Q: How does a binder grip a patch where acidic side chains, which are costly to strip of water, lie among histidines, arginines and hydrophobic residues? That is the problem at this site on a DUF3168 domain-containing protein from Hyphomicrobiales.

The target sequence is: MSSDPSLALQAAFLHAIVDGAPAVAGRVYDTPPASAVFPYVTIGEIQVNADLADCYGGSESFVDVHVWSRAVGFPEAKRIADGIRDALHDVELTLEDHSLGLLHFRDARTLRDPDGVTNHIAMTFRALTQPA

The starting nanobody is: QVQLVESGGGLVQAEGSLRLSCLVSGDIFDEASLGWYRQAPGKQREFVARITSFGSIRYADSVRGRFTISKDNSKKTLYLQMGSLQPEDTAVYYCRLSYETVYWGQGTQVTVSS

The predicted pose of the binder on its target:
């Protein structure tokens, strides 16, 4: 069994985000299709750190989540991001082959893409996990 | 050093009410996510309710509508108001605080008799 939690985290995040961001109508991707309909969410890179802290004996992971919107202004993207934060922050997610010790929202940044029309919120979550 | 001390448990009749308290020592109360978990004999510890530092609240489906989580930042105290109690709510109830790591209290027994 892999000690790398990244697949388990991605699967659990996808399920939770589908429930917590109904406005995206299940459009949660790791790689969006070329014709992706707005709004949608992507689960970006997952950085897994070797666990140097021994209080839980596992891995520390940082998971990027991106909200993409083309509504006028940022309110749509911000409401979707709030739903994602509420669905994930300090929530008990079931992970295949791993236990979740902690899951916290860390930060979000609101960006306008260079095209001038796409609103983007980049969110980061911190997860502490152990192999189960 | 962070410590969590639960109180307010006891024996209560079905359909009754109890209020649990969790006093938190330490400086991180206002910034932490706080919650209640419970463990019945022979079962795994299960989630009951959680309140975040930004005010988001979640409940387990089994307690929604009957239990209310709240906190008082000035008293550094987390509360669980439990109403319409049933025998299946019988468990040791634990306070949980998560910040950069997770802290647990020692637990308080709640027993609901029929």
């Amino acid at each position: 069994m892999s000690s790398d939690p990244s697949l388990a985290l991605q699967a659990a995040f996808l399920h939770a985000i589908v429930d917590g961001a109904p406005a995206v109508a299940g459009r949660v991707y790791d790689t969006p299709p070329a014709s992706a309909v707005f709004p949608y969410v992507t689960i970006g890179e997952i950085q897994v750190n070797a666990d140097l802290a021994d209080c839980y004996g596992g891995s520390e992971s940082f998971v990027d989540v991106h909200v993409w919107s083309r509504a006028v202004g940022f309110p749509e993207a911000k409401r979707i991001a709030d739903g994602i934060r509420d669905a994930l922050h300090d929530v008990e997610l079931t992970l295949e082959d791993h236990s979740l010790g902690l899951l916290h929202f860390r930060d979000a940044r609101t960006l306008r893409d260079p095209d001038g029309v796409t609103n983007h919120i980049a969110m980061t979550f911190r997860a502490l996990t152990q192999p189960a | 050093q962070v410590q969590l001390v639960e109180s307010g448990g006891g024996l209560v009749q079905a359909e009754g009410s109890l209020r649990l308290s969790c006093l938190v020592s330490g400086d991180i109360f206002d910034e932490a996510s706080l919650g209640w978990y419970r463990q019945a004999p022979g079962k795994q510890r299960e989630f009951v309710a959680r309140i975040t530092s930004f005010g988001s609240i979640r409940y387990a489906d089994s307690v929604r509508g009957r239990f209310t989580i709240s906190k008082d930042n000035s008293k550094k105290t987390l509360y669980l108001q439990m109403g319409s109690l049933q025998p299946e709510d019988t468990a040791v109830y634990y306070c949980r605080l998560s910040y950069e790591t997770v802290y647990w209290g020692q637990g308080t027994q709640v027993t609901v008799s029929s």

A: It needs to supply polar partners while covering the nonpolar surface. Every structure and binding effect here is computed, not measured. Numbering is sequential along each chain, without an antibody scheme. Each step edits the template, the best design so far.

Q: The first step is F54Q+E100W. In CDR2, F54 rests against target R85 and H89; in CDR3, E100 forms salt bridges with target R106 and R126. Would this be considered an affinity-maturing change?

A: No, it erodes predicted affinity. No reliable binding pose emerges. Losing the ring or the charge could be responsible, but this pair cannot separate them.

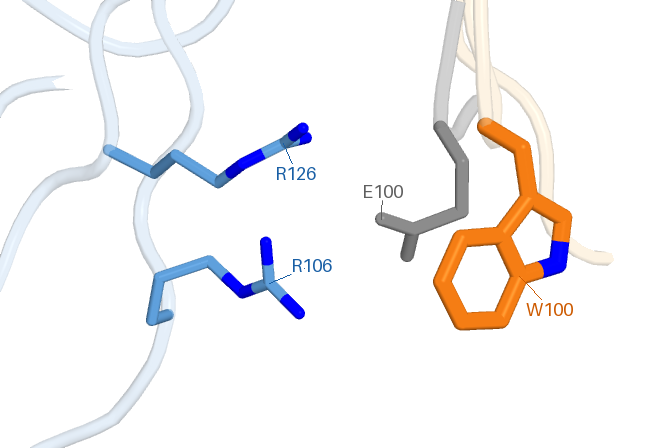
E100W is overlaid on the template's pose, with the old side chain gray, the new one orange, and target R106 and R126 blue. Dashes in these pictures mark polar contacts in a single prediction; the text follows the consensus of the predictions, so the two can differ.

Q: Y99 in CDR3 hydrogen-bonds through its backbone to target H104. Suppose Y99Q were present. Would the nanobody become a poorer binder?

A: No, it is predicted to be about as good as before, and the template stays. Q99 keeps the bond, presumably because the side chain takes no part in it.

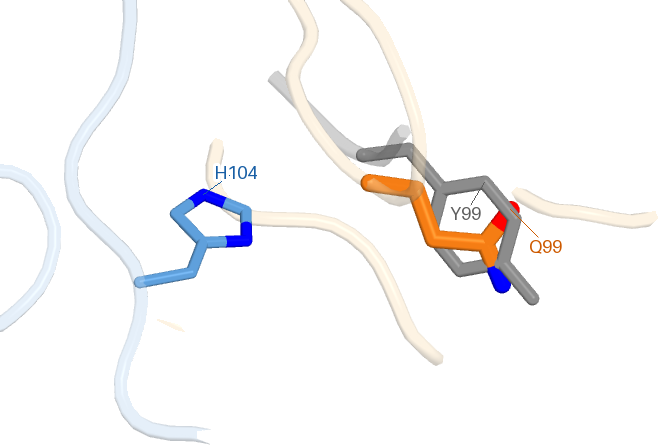
Y99Q is shown beside target H104.

Q: S33 in CDR1 and S98 in CDR3 both hydrogen-bond to target D90, and S98 also to target H104. Is it true that S33K+S98H would leave binding unaffected?

A: No, predicted binding drops sharply, and the binder's placement becomes uncertain. Lysine complements an aspartate's charge, but larger residues may not fit where these serines sit.

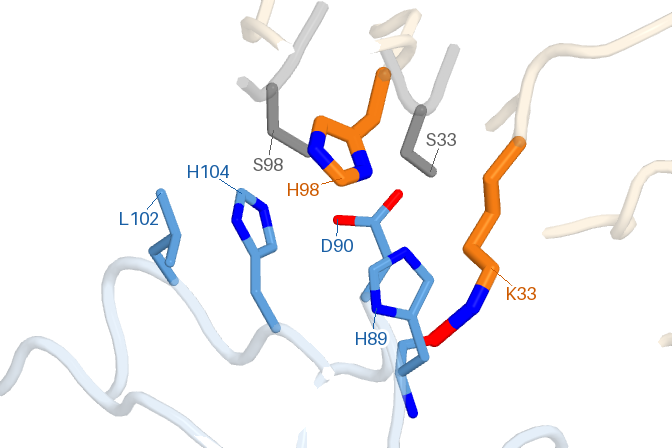
S33K+S98H is shown with target H89, D90, L102 and H104.

Q: Would F54Y, adding a hydroxyl to the ring that lies on target R85 and H89, mature affinity?

A: No, modelled affinity falls. There is no trustworthy pose to explain why, though the hydroxyl might lose water without finding a partner.

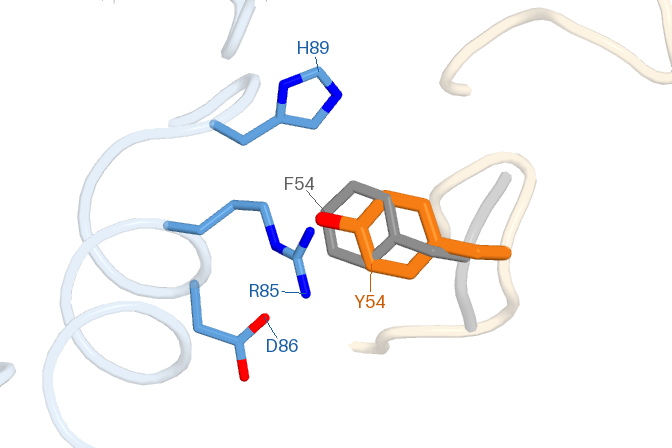
F54Y is shown with target R85, D86 and H89.

Q: Suppose S33R+F54T replaced the serine bonded to target D90 and the ring against target R85 and H89. Would this be a poorer binder?

A: Yes, a far poorer one in the prediction, with no dependable pose. Arginine may crowd the aspartate, while threonine would cover less surface than the ring.

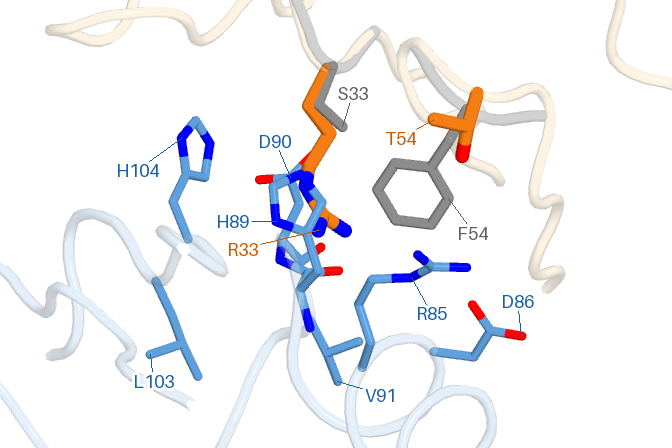
S33R+F54T is overlaid on the template's pose near target R85, H89 and D90.

Q: Is it true that F54M, keeping a hydrophobic residue at the contact with target R85 and H89, would leave binding unaffected?

A: No, computed binding drops. The new contacts are unresolved, but a flexible chain may substitute poorly for a flat ring against arginine and histidine.

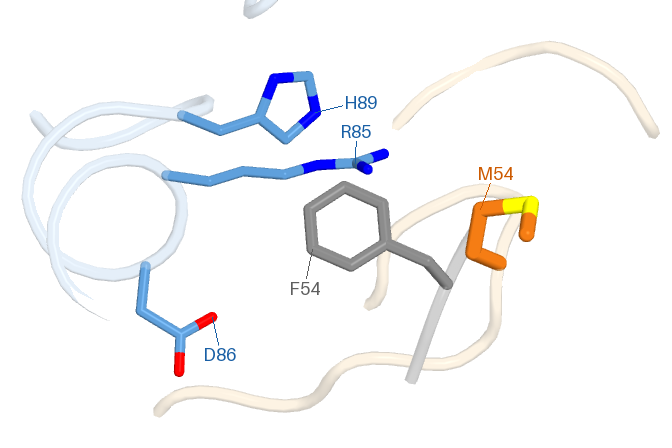
F54M is shown with target R85, D86 and H89.

Q: Would F54W, enlarging the ring against target R85 and H89, count as affinity maturation?

A: Yes, predicted affinity improves, and F54W enters the template. W54 keeps both contacts and hydrogen-bonds to target D86, although binder R50 loses its bond to the backbone of target D90. The indole probably helps by combining a broad face with an NH donor.

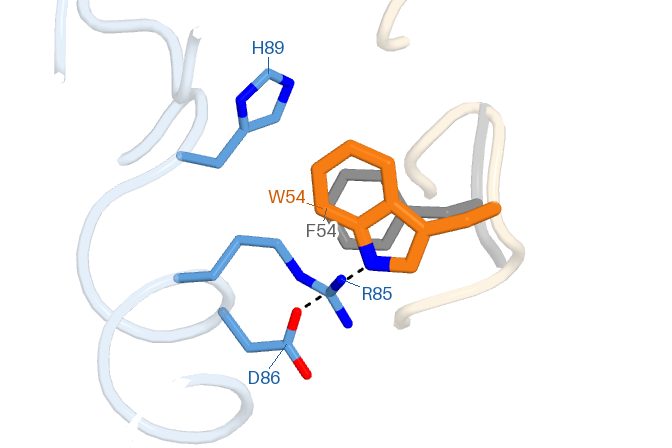
F54W is shown with target R85, D86 and H89.

Q: S33 hydrogen-bonds to target D90, and R96 in CDR3 forms a salt bridge with it. With S33T+R96Y, would the nanobody bind more poorly?

A: Yes, far more poorly by prediction, and no clear pose remains. Removing the aspartate's charge partner is a plausible cause, though threonine's extra methyl could also interfere.

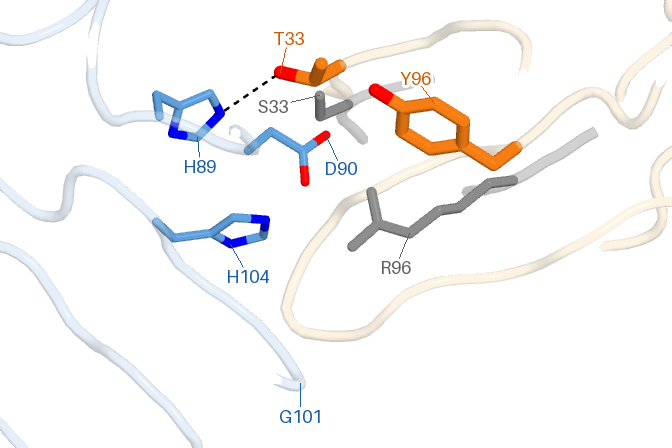
S33T+R96Y is shown with target H89, D90, G101 and H104.

Q: S56Y+R96H replaces a CDR2 serine hydrogen-bonded to target D86 and the arginine paired with target D90. Would binding be unaffected?

A: No, it is expected to fall steeply. Y56 touches target D86 without the hydrogen bond, and H96 hardly reaches target D90. Binder R50 also loses its bond to the backbone of target H89, and binder R58 its contact with target V91. The missing polar interactions probably matter, but neither edit is isolated.

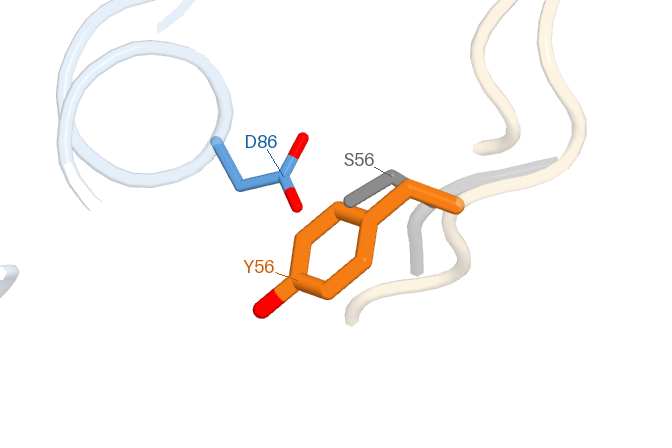
S56Y is shown beside target D86.

Q: W54 covers target R85 and H89 and bonds to target D86, while T101 in CDR3 only grazes target L102. Would W54F+T101R be affinity-maturing?

A: No, it lowers predicted affinity. F54 keeps the packing but lacks the hydrogen bond, and R101 still only grazes the leucine. Bonds appear from binder Y37 to target E92 and from binder R58 to the backbone of target D86, but apparently do not offset losing the indole.

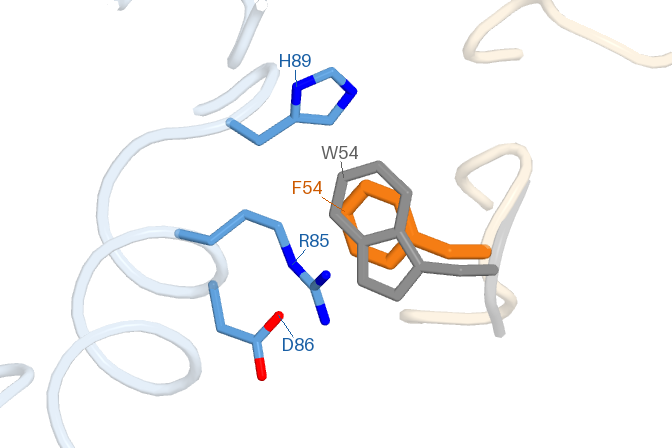
W54F is shown with target R85, D86 and H89.

Q: Suppose D30S+W54F were present, removing that same indole along with a CDR1 aspartate that has no lasting target contact. Would the binder be poorer?

A: Yes, it is modelled as poorer. S30 makes no lasting contact either, and F54 lacks the bond to target D86, though binder Y37 regains its bond to target E92. Since the same reversion appears in the previous step, it is the likelier cause.

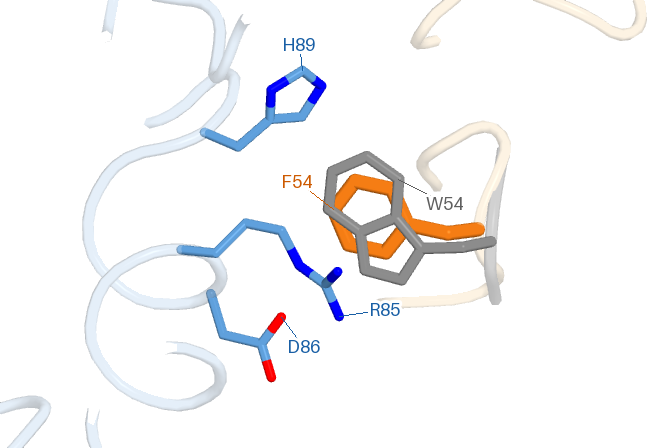
W54F is drawn near target R85, D86 and H89.

Q: R50 in CDR2 lies against target D90 and bonds to the backbone of target D86 and H89; Y99 has its backbone bond to target H104. Is it true that R50H+Y99Q would leave binding unaffected?

A: No, predicted binding rises, and both edits join the template. H50 stays against target D90 without those backbone bonds, Q99 keeps its bond, and binder Y37 bonds to target E92 again. Y99Q alone is neutral in the starting design, which points toward R50H. The compact ring may fit better, but the contacts do not clearly explain the gain.

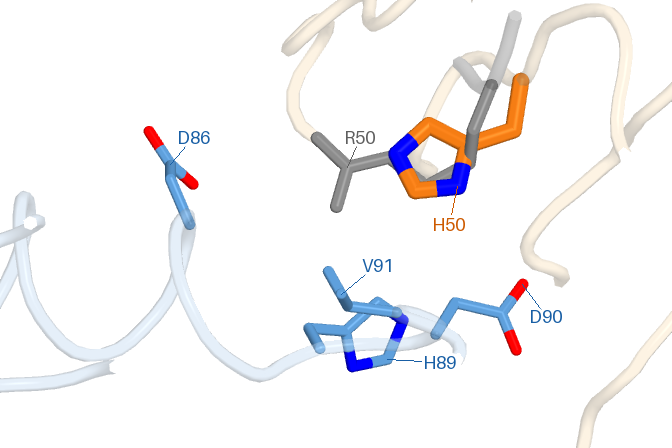
R50H is shown with target D86, H89, D90 and V91.

Q: Binder R58 in CDR2 leans on target V91, and binder V102 in CDR3 on target L102. Would R58H+V102A mature affinity?

A: No, it severely erodes computed affinity, leaving the pose in doubt. Both side chains get shorter, so either could withdraw a nonpolar contact.

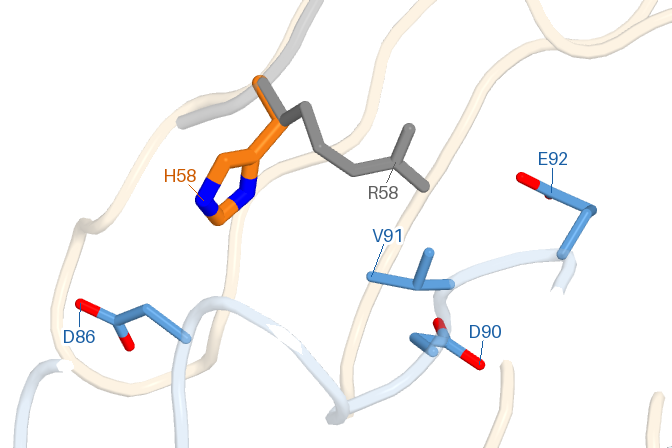
R58H is overlaid on the template's pose near target D86, D90, V91 and E92.

Q: Suppose R96G+S98G replaced the arginine paired with target D90 and the serine bonded to target D90 and H104. Would that make a poorer binder?

A: Yes, a much poorer one is predicted, with no convincing pose. Glycines cannot supply those side-chain interactions, and they may also loosen CDR3.

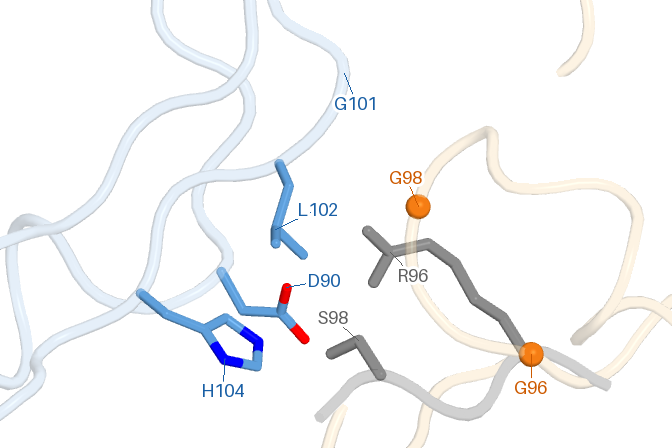
R96G+S98G is overlaid on the template's pose near target D90, G101, L102 and H104.

Q: Is it true that R58Y alone, changing the residue against target V91, would leave binding unaffected?

A: No, modelled binding drops greatly, and the new contacts cannot be assigned. This position may need arginine's flexible reach or its charge, which would also fit the result with histidine.

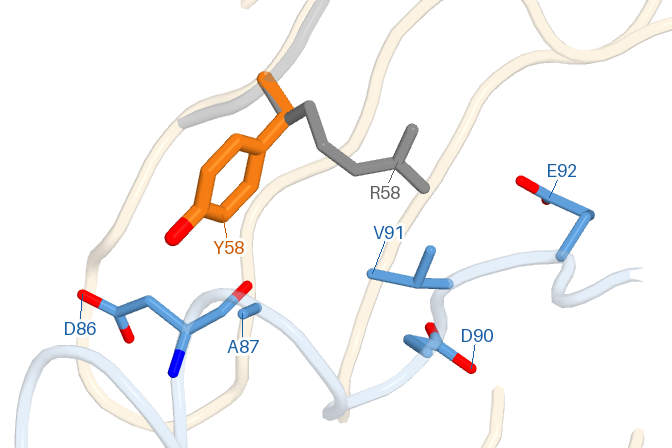
R58Y is overlaid on the template's pose near target D86, D90, V91 and E92.

Q: S33 hydrogen-bonds to target D90, and H50 sits against it. Would S33H+H50R be considered affinity-maturing?

A: No, predicted affinity is far lower, and the pose is unsettled. Earlier templates tolerate R50, so crowding by H33 is a reasonable suspect, although the reversion may contribute.

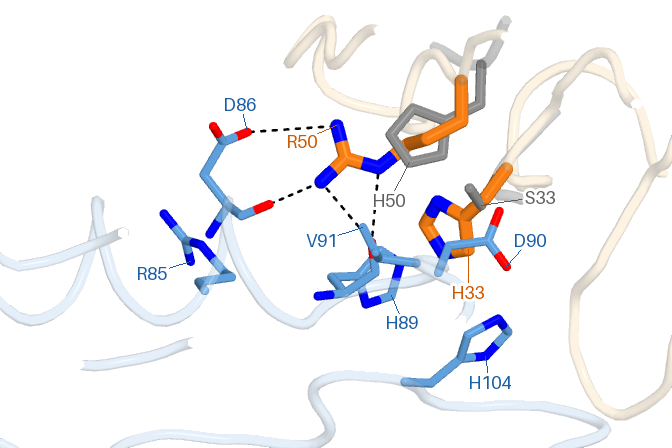
S33H+H50R is shown with target D86, H89, D90 and H104.

Q: In CDR2, T52 touches target H89, while S53 has no consistent partner. Suppose T52V+S53E were present. Would binding be poorer?

A: No, it is predicted to be better, and both edits are kept. V52 preserves the contact, and E53 hydrogen-bonds to target H89. Binder H50 gains a bond to target D90, and binder R96 one to the backbone of target G101, while W54 loses its bond to target D86. A better-connected polar network may explain the gain, but neither edit can take sole credit.

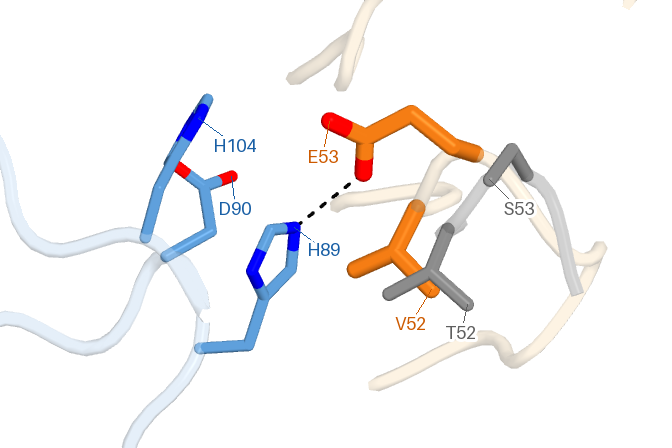
T52V+S53E is shown with target H89, D90 and H104.

Q: Binder T101 only brushes target L102. Is it true that T101R by itself would leave binding unaffected?

A: Yes, predicted binding is essentially unaffected, so the template stays. R101 forms a salt bridge with target D51 but also approaches target R126, and the attraction and repulsion may cancel.

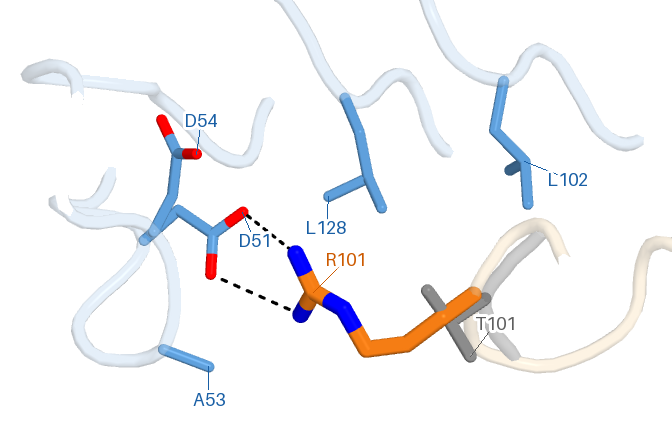
T101R is shown with target D51, A53, D54, L102 and L128.

Q: Which design comes out best overall?

A: The one carrying R50H+T52V+S53E+F54W+Y99Q. It is predicted to bind far better than the start, and its interface is modelled with confidence.

Its sequence is: QVQLVESGGGLVQAEGSLRLSCLVSGDIFDEASLGWYRQAPGKQREFVAHIVEWGSIRYADSVRGRFTISKDNSKKTLYLQMGSLQPEDTAVYYCRLSQETVYWGQGTQVTVSS

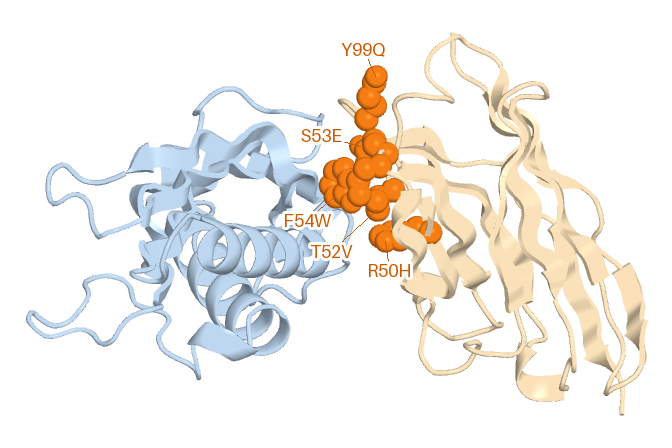
The final complex shows the target in pale blue and the binder in pale orange, with side chains that differ from the start as orange spheres.

Q: What does this target want from a binder?

A: The predictions favor a close-fitting polar network around target D90: small serines at binder positions 33 and 98, a positive arginine at 96, and probably histidine at 50. They favor a broad aromatic face at 54 against target R85 and H89, with tryptophan ahead of phenylalanine, and both ahead of tyrosine and methionine. In the final model W54 also reaches target F105 and lacks the bond to target D86, so that bond seems dispensable.

The V52 and E53 pair suits target H89, and R58 is worth keeping against target V91. Framework Y37 bonds to target E92, binder E100 pairs with target R126, and binder V102 meets target L102, though none is tested alone. Binder positions 99 and 101 tolerate the substitutions tried. The predictions argue against bulk in place of the two serines, removal of R96, and a ring at 58, bearing in mind that the evidence at 33, 96 and 98 comes entirely from paired edits.